Target, peptide deformylase from Pseudomonadota: MAILNILHYPDERLHKIAAPVRQFDDKLQQLIDDMAETMYAAPGIGLAATQVDAHIRLVVIDTSEEKNALMVLINPEIVSAEGETTYEEGCLSVPGIYEEVCRAEKVKVKALDRNGTPFELETDGLLAICIQHEIDHLNGRVFIEKLSRLKLNRIIQKLKKNQHKTM

Starting design, a 69-residue minibinder: QSIDEFFVELLREFERLYGQGRFAEAEALLKKKMWQLFSYTNDPEQRRYVLSLHERAKARAKAQAAAAQ

Predicted structure:
């Protein structure tokens, strides 16, 4: 397993739209394992393939207490969303920044596992927020872009000052 | 801010709100910070402790709301 390079905002590759996964081969399995290792080492609770310059619809998440329950979502789709809630979110591509974001409180998601087997998940709490955050990455969106222009400009200036690896 | 400083400050603010009987606010504080907590700490005991505080604040907020009716 290898630690991958995580793209940092405002890298334009973060705005690319991820393509569906069609092949469930050994290269995909290696990328999943490398992404998981990268997420755990950072540390983080979620990572989208977009963030490692792989433009396919692949997400890894682990919000478990023991950090031993990796969840792999391939070609994920939110099929329903309910309520609103606010969490402070962070992002491995926006190091050192935590900002409040409003998202759906509860989501129902359809996805494929690492072997291409379909599954459904209905969840709330941190996992629901993380799923929405990571799917945004697959659509070329970064969470700070949901903020006011004033806040976004402050964050960009702060990121310029923090020109060292903090992940 | 270091992980230790984050954790200490979070608990201090929680204890302040909780001790003042502001249980819904104490619950909301912990909920809001959950992303950062789970990202930074690899100590499952710290995560379990914060989760237990969150559940207690939630229960107290529910009881307080019921009593106000």
């Amino acid at each position: 397993m290898a630690i991958l390079n995580i793209l940092h905002y405002p890298d334009e590759r973060l705005h690319k739209i991820a393509a569906p996964v069609r092949q469930f081969d050994d290269k995909l399995q290696q990328l999943i394992d490398d992404m998981a290792e990268t997420m755990y080492a950072a540390p983080g609770i979620g990572l989208a393939a977009t963030q490692v310059d792989a433009h396919i619809r692949l997400v890894v998440i682990d919000t478990s207490e023991e950090k031993n329950a990796l969840m792999v979502l391939i070609n994920p789709e939110i099929v329903s969303a309910e309520g609103e809630t606010t969490y402070e979110e962070g992002c491995l591509s926006v190091p050192g920044i935590y900002e409040e974001v409003c998202r759906a409180e509860k989501v129902k998601v359809k996805a494929l596992d690492r072997n291409g087997t379909p599954f459904e998940l209905e969840t709330d709490g941190l996992l629901a927020i993380c799923i929405q955050h990571e799917i945004d990455h697959l659509n070329g969106r970064v969470f700070i872009e949901k903020l006011s222009r004033l806040k976004l400009n402050r964050i960009i200036q702060k990121l310029k000052k923090n020109q060292h690896k903090t992940m | 801010q270091s992980i230790d400083e984050f954790f200490v400050e979070l608990l201090r603010e929680f204890e302040r709100l909780y001790g003042q009987g502001r249980f819904a606010e104490a619950e909301a504080l912990l909920k809001k910070k959950m992303w950062q907590l789970f990202s930074y700490t690899n100590d499952p005991e710290q995560r379990r402790y914060v989760l237990s505080l969150h559940e207690r604040a939630k229960a107290r907020a529910k009881a307080q709301a019921a009593a106000a009716q």

The site combined a largely nonpolar pocket, lined by target Ile45, Leu126, Ile129, Cys130 and His133, with polar flanks. On one side lay the target strand running from Thr85 to Glu89, with Tyr98 and Glu100 nearby. On the other lay the target loop from Thr63 to Lys67, which carried the acidic pair Glu65 and Glu66. The binder's second helix crossed the site, placing Trp35 in the pocket, while its third helix faced the loop.

All structures and binding effects described here were predicted by computation, and none was measured.

## Variant 1: Met34 to Ile

Changing Met34 to Ile in the binder's second helix gave a predicted loss. Methionine had only grazed target Tyr87 and Leu126, whereas isoleucine settled against Tyr87 and no longer reached Leu126. A shorter, branched side chain may have fitted this space less well than flexible methionine. The starting design remained the best so far.

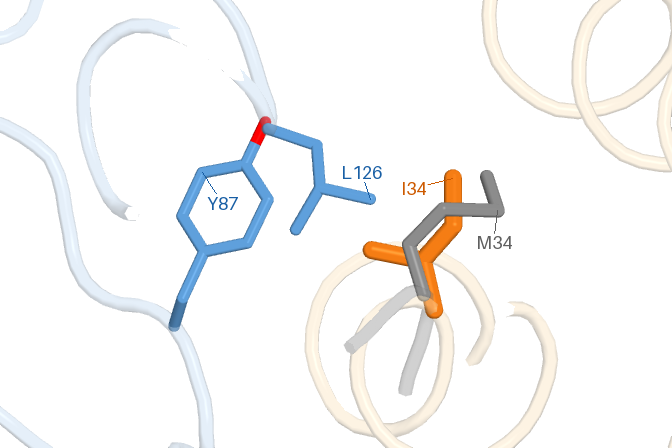
Binder Met34 to Ile, with the old side chain in gray, the new one in orange, and target Tyr87 and Leu126 in blue. These views use one predicted model apiece and draw its polar contacts as dashes; only those that persist from model to model count as bonds in the text.

## Variant 2: Ser39 to Phe

With Ser39 to Phe, also in the second helix, the binder was far less likely to bind, by the model. The serine's backbone had formed a hydrogen bond with target Lys67. Phenylalanine lost that bond and pressed against target Gly44, Ile45, Gly90, Cys91 and Leu92, while binder Trp35 gained a hydrogen bond to the Gly90 backbone. Despite the added contact, the bulky ring may have forced the helix into a poorer seat. It was not kept.

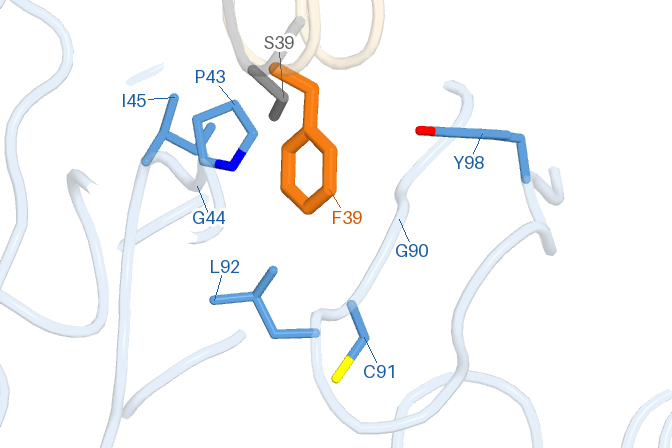
Binder Ser39 to Phe, with target Pro43, Gly44, Ile45, Gly90, Cys91, Leu92 and Tyr98.

## Variant 3: Phe38 to Asp

Phe38 to Asp in the binder's second helix produced a large predicted loss and was dropped. Phenylalanine had rested against target Thr63 and Leu126, with its backbone hydrogen-bonded to target Lys67. The variant could not be placed reliably on the target, so its contacts were unknown. Aspartate probably removed useful nonpolar surface and introduced a charge that would be costly to bury beside a leucine.

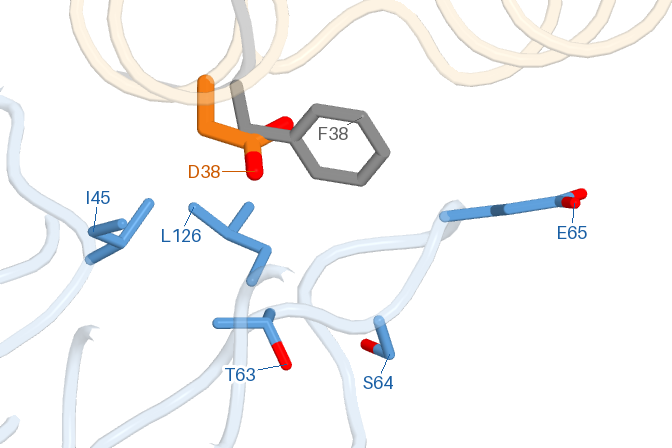
Binder Phe38 to Asp, overlaid on the earlier design's pose, with target Ile45, Thr63, Ser64, Glu65 and Leu126.

## Variant 4: Phe38 to Glu

The variant carrying Phe38 to Glu was expected to be a much weaker binder than the starting design. Again, its position on the target was too uncertain to read contacts from. The longer acid evidently could not replace the ring against target Thr63 and Leu126, and repulsion from nearby target Glu65 may have added to the cost. Phe38 stayed.

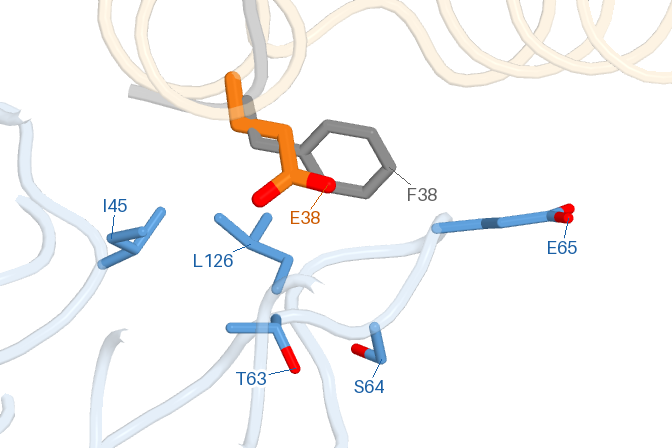
Binder Phe38 to Glu, superimposed on the earlier design's pose, with target Ile45, Thr63, Ser64, Glu65 and Leu126.

## Variant 5: Gln36 to Arg

Gln36 to Arg, in the binder's second helix, was predicted to be harmless but offered no advantage. Arginine preserved glutamine's contact with target Tyr98 and added a salt bridge to target Glu88. Elsewhere, binder Met34 closed on target Leu126, and binder Pro44 parted from target Glu66. The new ion pair may have only repaid the cost of drawing both charges away from water. The substitution was not carried forward.

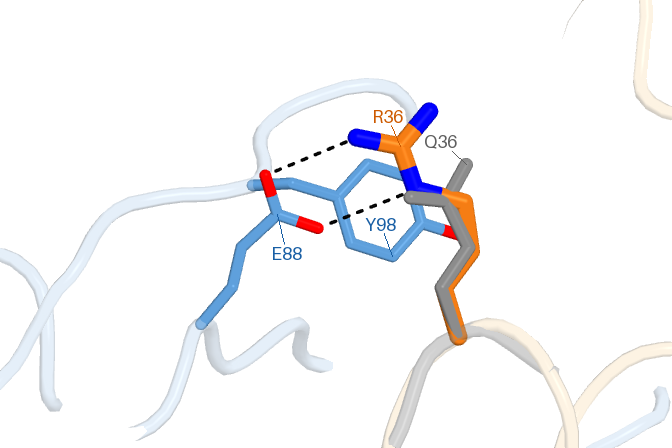
Binder Gln36 to Arg, beside target Glu88 and Tyr98.

## Variant 6: Asn42 to Leu

In the loop between the binder's second and third helices, Asn42 to Leu left the prediction about level. Asparagine had hydrogen-bonded to target Lys67, while leucine made no consistent contact with the target. That bond therefore seemed to contribute little, as is common where water can supply an alternative partner. The starting design was retained.

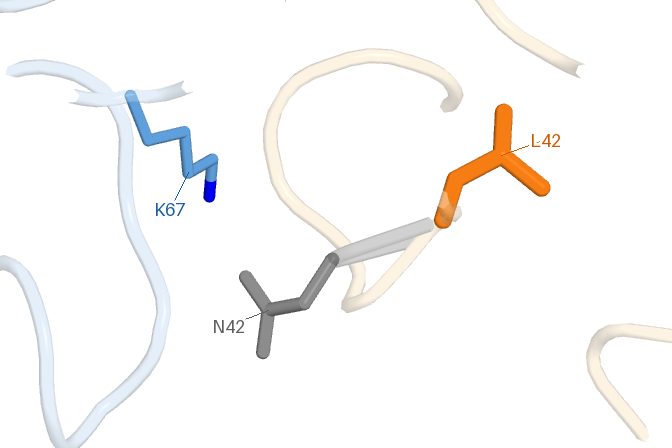
Binder Asn42 to Leu, shown with target Lys67.

## Variant 7: Lys31 to Gln

After Lys31 to Gln in the second helix, the binder was about as likely to bind, by the model. Glutamine reproduced both the hydrogen bond to target Thr85 and the contact with target Tyr87. This suggested that a long polar side chain could make these interactions without a positive charge. The variant was set aside.

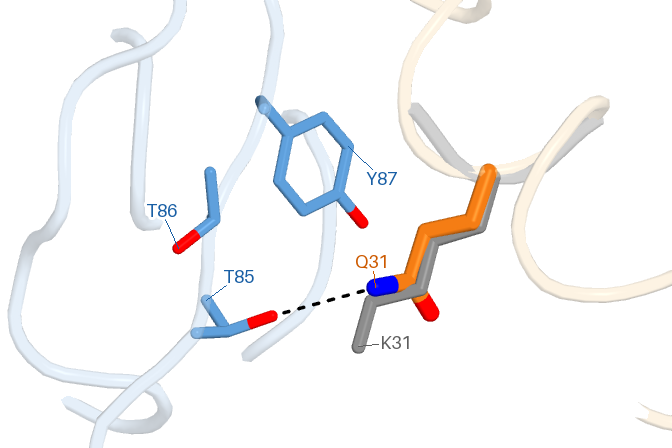
Binder Lys31 to Gln, with target Thr85, Thr86 and Tyr87.

## Variant 8: Trp35 to Tyr

Trp35 to Tyr in the binder's second helix was predicted to be harmful. Tryptophan had filled the pocket against target Ile45, Glu89, Gly90, Leu126, Ile129, Cys130 and His133. Tyrosine kept much of this and hydrogen-bonded to His133 and the Gly90 backbone, but lost the close packing with Cys130 and His133.

Binder Phe38 and Ser39 also lost their backbone bonds to target Lys67, although binder Arg47 gained a bond to the backbone of target Ser64. The new polar interactions apparently did not make up for a less completely filled pocket, and tryptophan stayed.

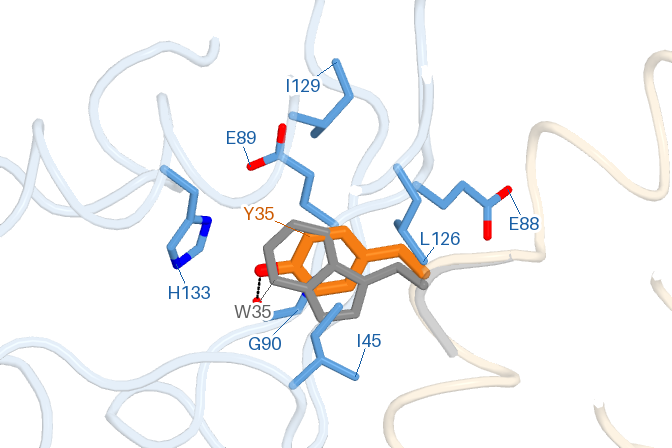
Binder Trp35 to Tyr, among target Ile45, Glu88, Glu89, Gly90, Leu126, Ile129 and His133.

## Variant 9: Leu51 to Phe

Leu51 to Phe, in the binder's third helix, was inferior by the score and was not kept. Both side chains lay against target Glu65. Binder Tyr40 picked up contact with target Pro43, while binder Pro44 lost touch with target Glu66. These shifts did not clearly explain the result, though a larger nonpolar group would have little to offer an acidic neighbor.

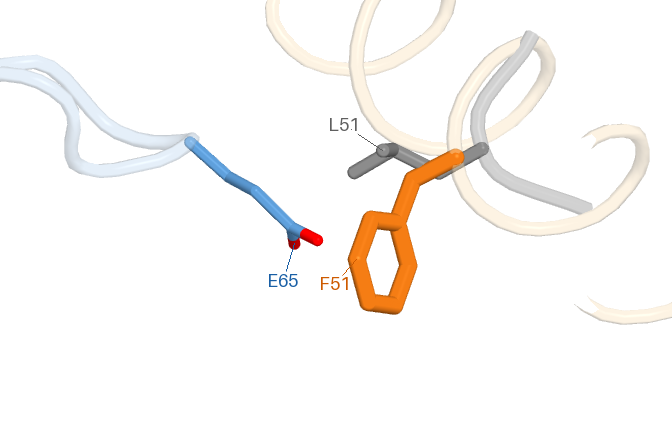
Binder Leu51 to Phe, next to target Glu65.

## Variant 10: Leu51 to Arg

Leu51 to Arg, at the same binder position, brought a predicted gain. Where leucine had merely leaned on target Glu65, arginine formed a salt bridge with it and a hydrogen bond to the backbone of target Thr63. A long, positive hydrogen-bond donor plausibly suited this acidic loop better than either leucine or phenylalanine.

Other contacts moved too. Binder Met34 met target Leu126, binder Tyr40 met target Pro43, and binder Lys58 formed a salt bridge with target Glu105. Target Glu88 lost its backbone bond with binder Lys32 and its packing with binder Lys33. This variant became the best design so far.

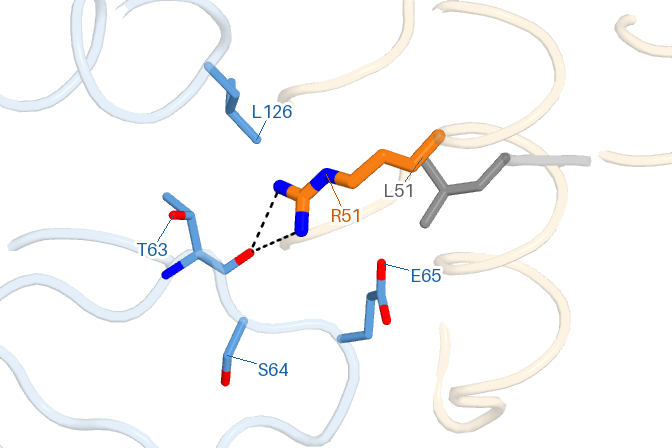
Binder Leu51 to Arg, with target Thr63, Ser64, Glu65 and Leu126.

## Variant 11: Lys31 to Arg

Adding Lys31 to Arg gave a design expected to be a stronger binder than the one with Arg51 alone. The side chain stayed against target Tyr87 but exchanged its hydrogen bond to target Thr85 for bonds to both the backbone and side chain of Thr86. Binder Lys32 recovered its backbone bond with target Glu88, while the bridge from binder Lys58 to target Glu105 disappeared.

Arginine's broad guanidinium group may have engaged this strand more fully than lysine or glutamine could. Arg31 was carried forward with Arg51.

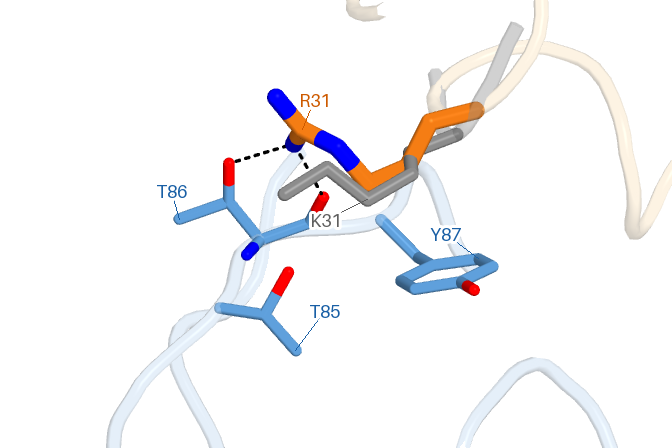
Binder Lys31 to Arg, alongside target Thr85, Thr86 and Tyr87.

## Variant 12: Lys32 to Ser

Lys32 to Ser in the binder's second helix made no appreciable predicted difference against the best design so far. Serine gave up lysine's salt bridge to target Glu100 and its packing against Glu88 and Glu100, but the backbone-to-backbone hydrogen bond with Glu88 survived. The side-chain contacts thus appeared dispensable. With nothing gained, lysine stayed.

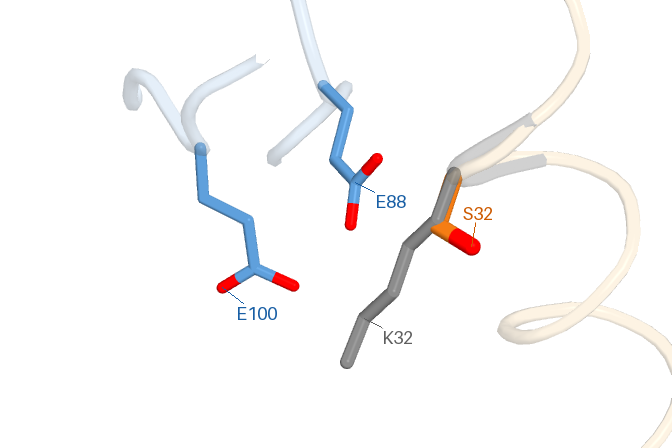
Binder Lys32 to Ser, with target Glu88 and Glu100.

## Variant 13: Phe38 to Trp

By the score, Phe38 to Trp in the binder was neither superior nor inferior. Tryptophan retained the contacts with target Thr63 and Leu126 and the backbone bond to Lys67, but not the contact with Glu65. It gained a hydrogen bond to the Thr63 backbone as binder Arg51 lost its own, and binder Met34 drew away from target Leu126. The position seemed to accept a larger aromatic ring, with gains and losses roughly cancelling. Phenylalanine was retained.

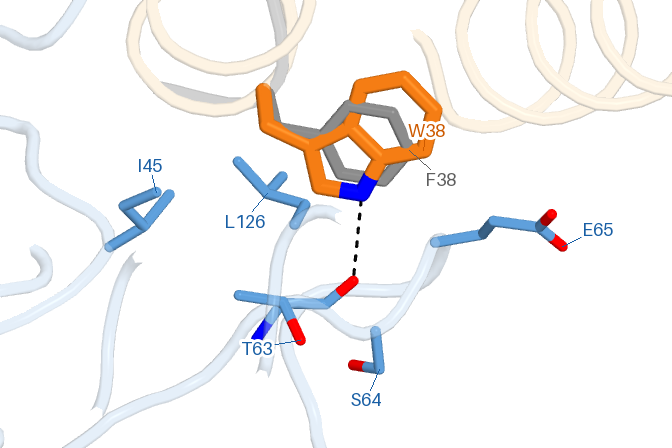
Binder Phe38 to Trp, with target Ile45, Thr63, Ser64, Glu65 and Leu126.

## Variant 14: Tyr40 to Glu

At the end of the binder's second helix, Tyr40 to Glu was predicted to be helpful. In the best design so far, tyrosine had rested on target Pro43, without the hydrogen bond to target Tyr98 that it made in the starting design. Glutamate left Pro43 and bonded to Tyr98. A carboxylate is a good acceptor for a tyrosine hydroxyl, and this pairing may have been worth more than the ring's contact with proline. Glu40 joined Arg31 and Arg51 in the best design so far.

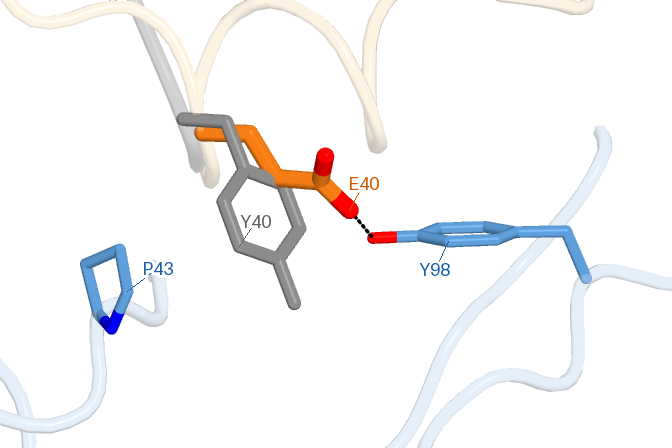
Binder Tyr40 to Glu, with target Pro43 and Tyr98.

## Variant 15: Gln36 to Arg

Gln36 to Arg, now made in the binder carrying Arg31, Glu40 and Arg51, gave neither a predicted gain nor a loss. Arginine lay against target Tyr98 just as glutamine had, this time without a salt bridge to target Glu88. Binder Lys32 added contact with target Thr86. In both backgrounds, either long side chain seemed adequate beside Tyr98, and glutamine stayed.

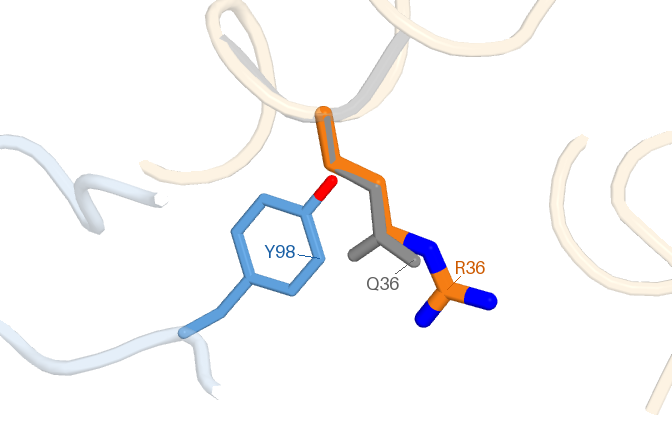
Binder Gln36 to Arg, next to target Tyr98.

## Variant 16: Ser39 to Thr

With Ser39 to Thr, the binder was expected to be about as strong as the best design so far. Threonine maintained the backbone hydrogen bond to target Lys67 and also touched target Pro43. There appeared to be room for an extra methyl group where a phenyl ring had been poorly tolerated. The substitution was not adopted.

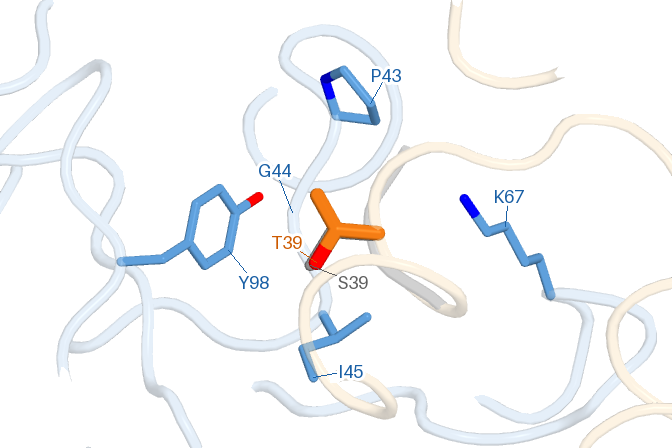
Binder Ser39 to Thr, with target Pro43, Gly44, Ile45, Lys67 and Tyr98.

## Variant 17: Lys32 to Arg

Lys32 to Arg in the binder was predicted to be neutral and was not carried forward. Arginine kept the backbone bond with target Glu88 and still lay against target Glu100, but the salt bridge to Glu100 was gone. Together with the serine variant, this suggested that the ion pair added little.

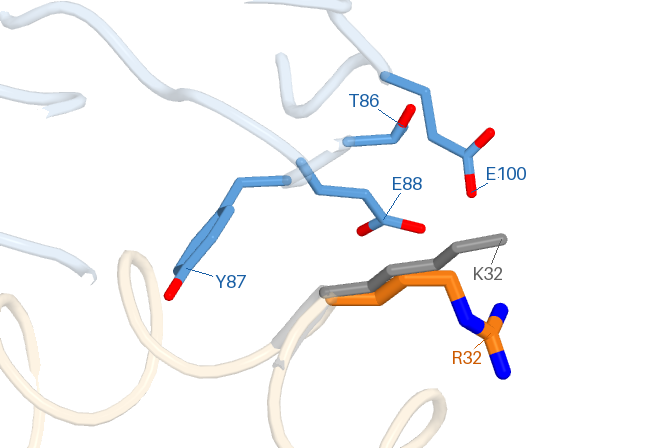
Binder Lys32 to Arg, with target Thr86, Tyr87, Glu88 and Glu100.

## Variant 18: Thr41 to Ser

Thr41 to Ser, in the loop after the binder's second helix, left the modelled likelihood of binding essentially unchanged. Threonine had only brushed target Lys67, whereas serine formed a backbone hydrogen bond with it. As at binder position 42, a bond from this loop to Lys67 seemed to matter little. Threonine stayed.

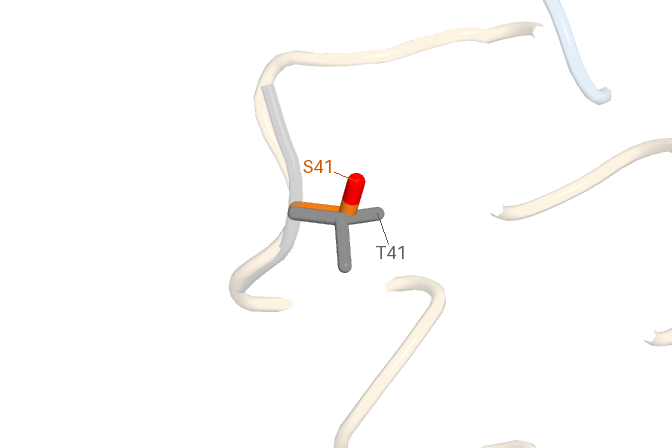
Binder Thr41 to Ser, with no target residue near enough to be drawn.

## The final design

The best design overall combined Lys31 to Arg, Tyr40 to Glu and Leu51 to Arg. It was far more likely to bind than the starting design, by the model, and its interface was predicted with confidence.

Final sequence: QSIDEFFVELLREFERLYGQGRFAEAEALLRKKMWQLFSETNDPEQRRYVRSLHERAKARAKAQAAAAQ

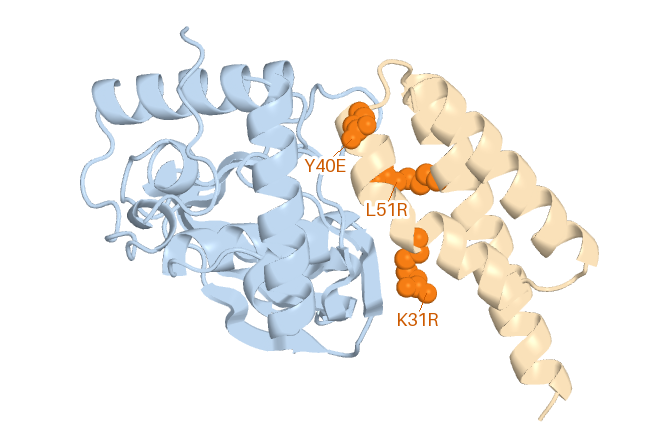
The whole final complex, with the target in pale blue, the binder in pale orange, and side chains that differ from the start as orange spheres.

## What the target wants from a binder

The predictions favored an aromatic center on the binder's second helix. Position 35 did better with tryptophan than tyrosine in the pocket around target Ile45, Leu126 and Cys130. Position 38 accepted phenylalanine or tryptophan against target Thr63 and Leu126. Beside these, methionine was preferred to isoleucine at 34, and a small serine or threonine suited 39.

Around that center, the predictions favored polar side chains matched to their neighbors: binder Arg31 for target Thr86, binder Glu40 for target Tyr98, and binder Arg51 for target Glu65 and the Thr63 backbone. Binder positions 32, 36, 41 and 42 tolerated the substitutions tried, and an extra hydrogen bond or salt bridge did not by itself ensure a predicted gain.

The choices most to be avoided, by the model, were an acid at binder position 38 and a bulky ring at 39, followed by tyrosine at 35, isoleucine at 34 and phenylalanine facing the acidic loop at 51.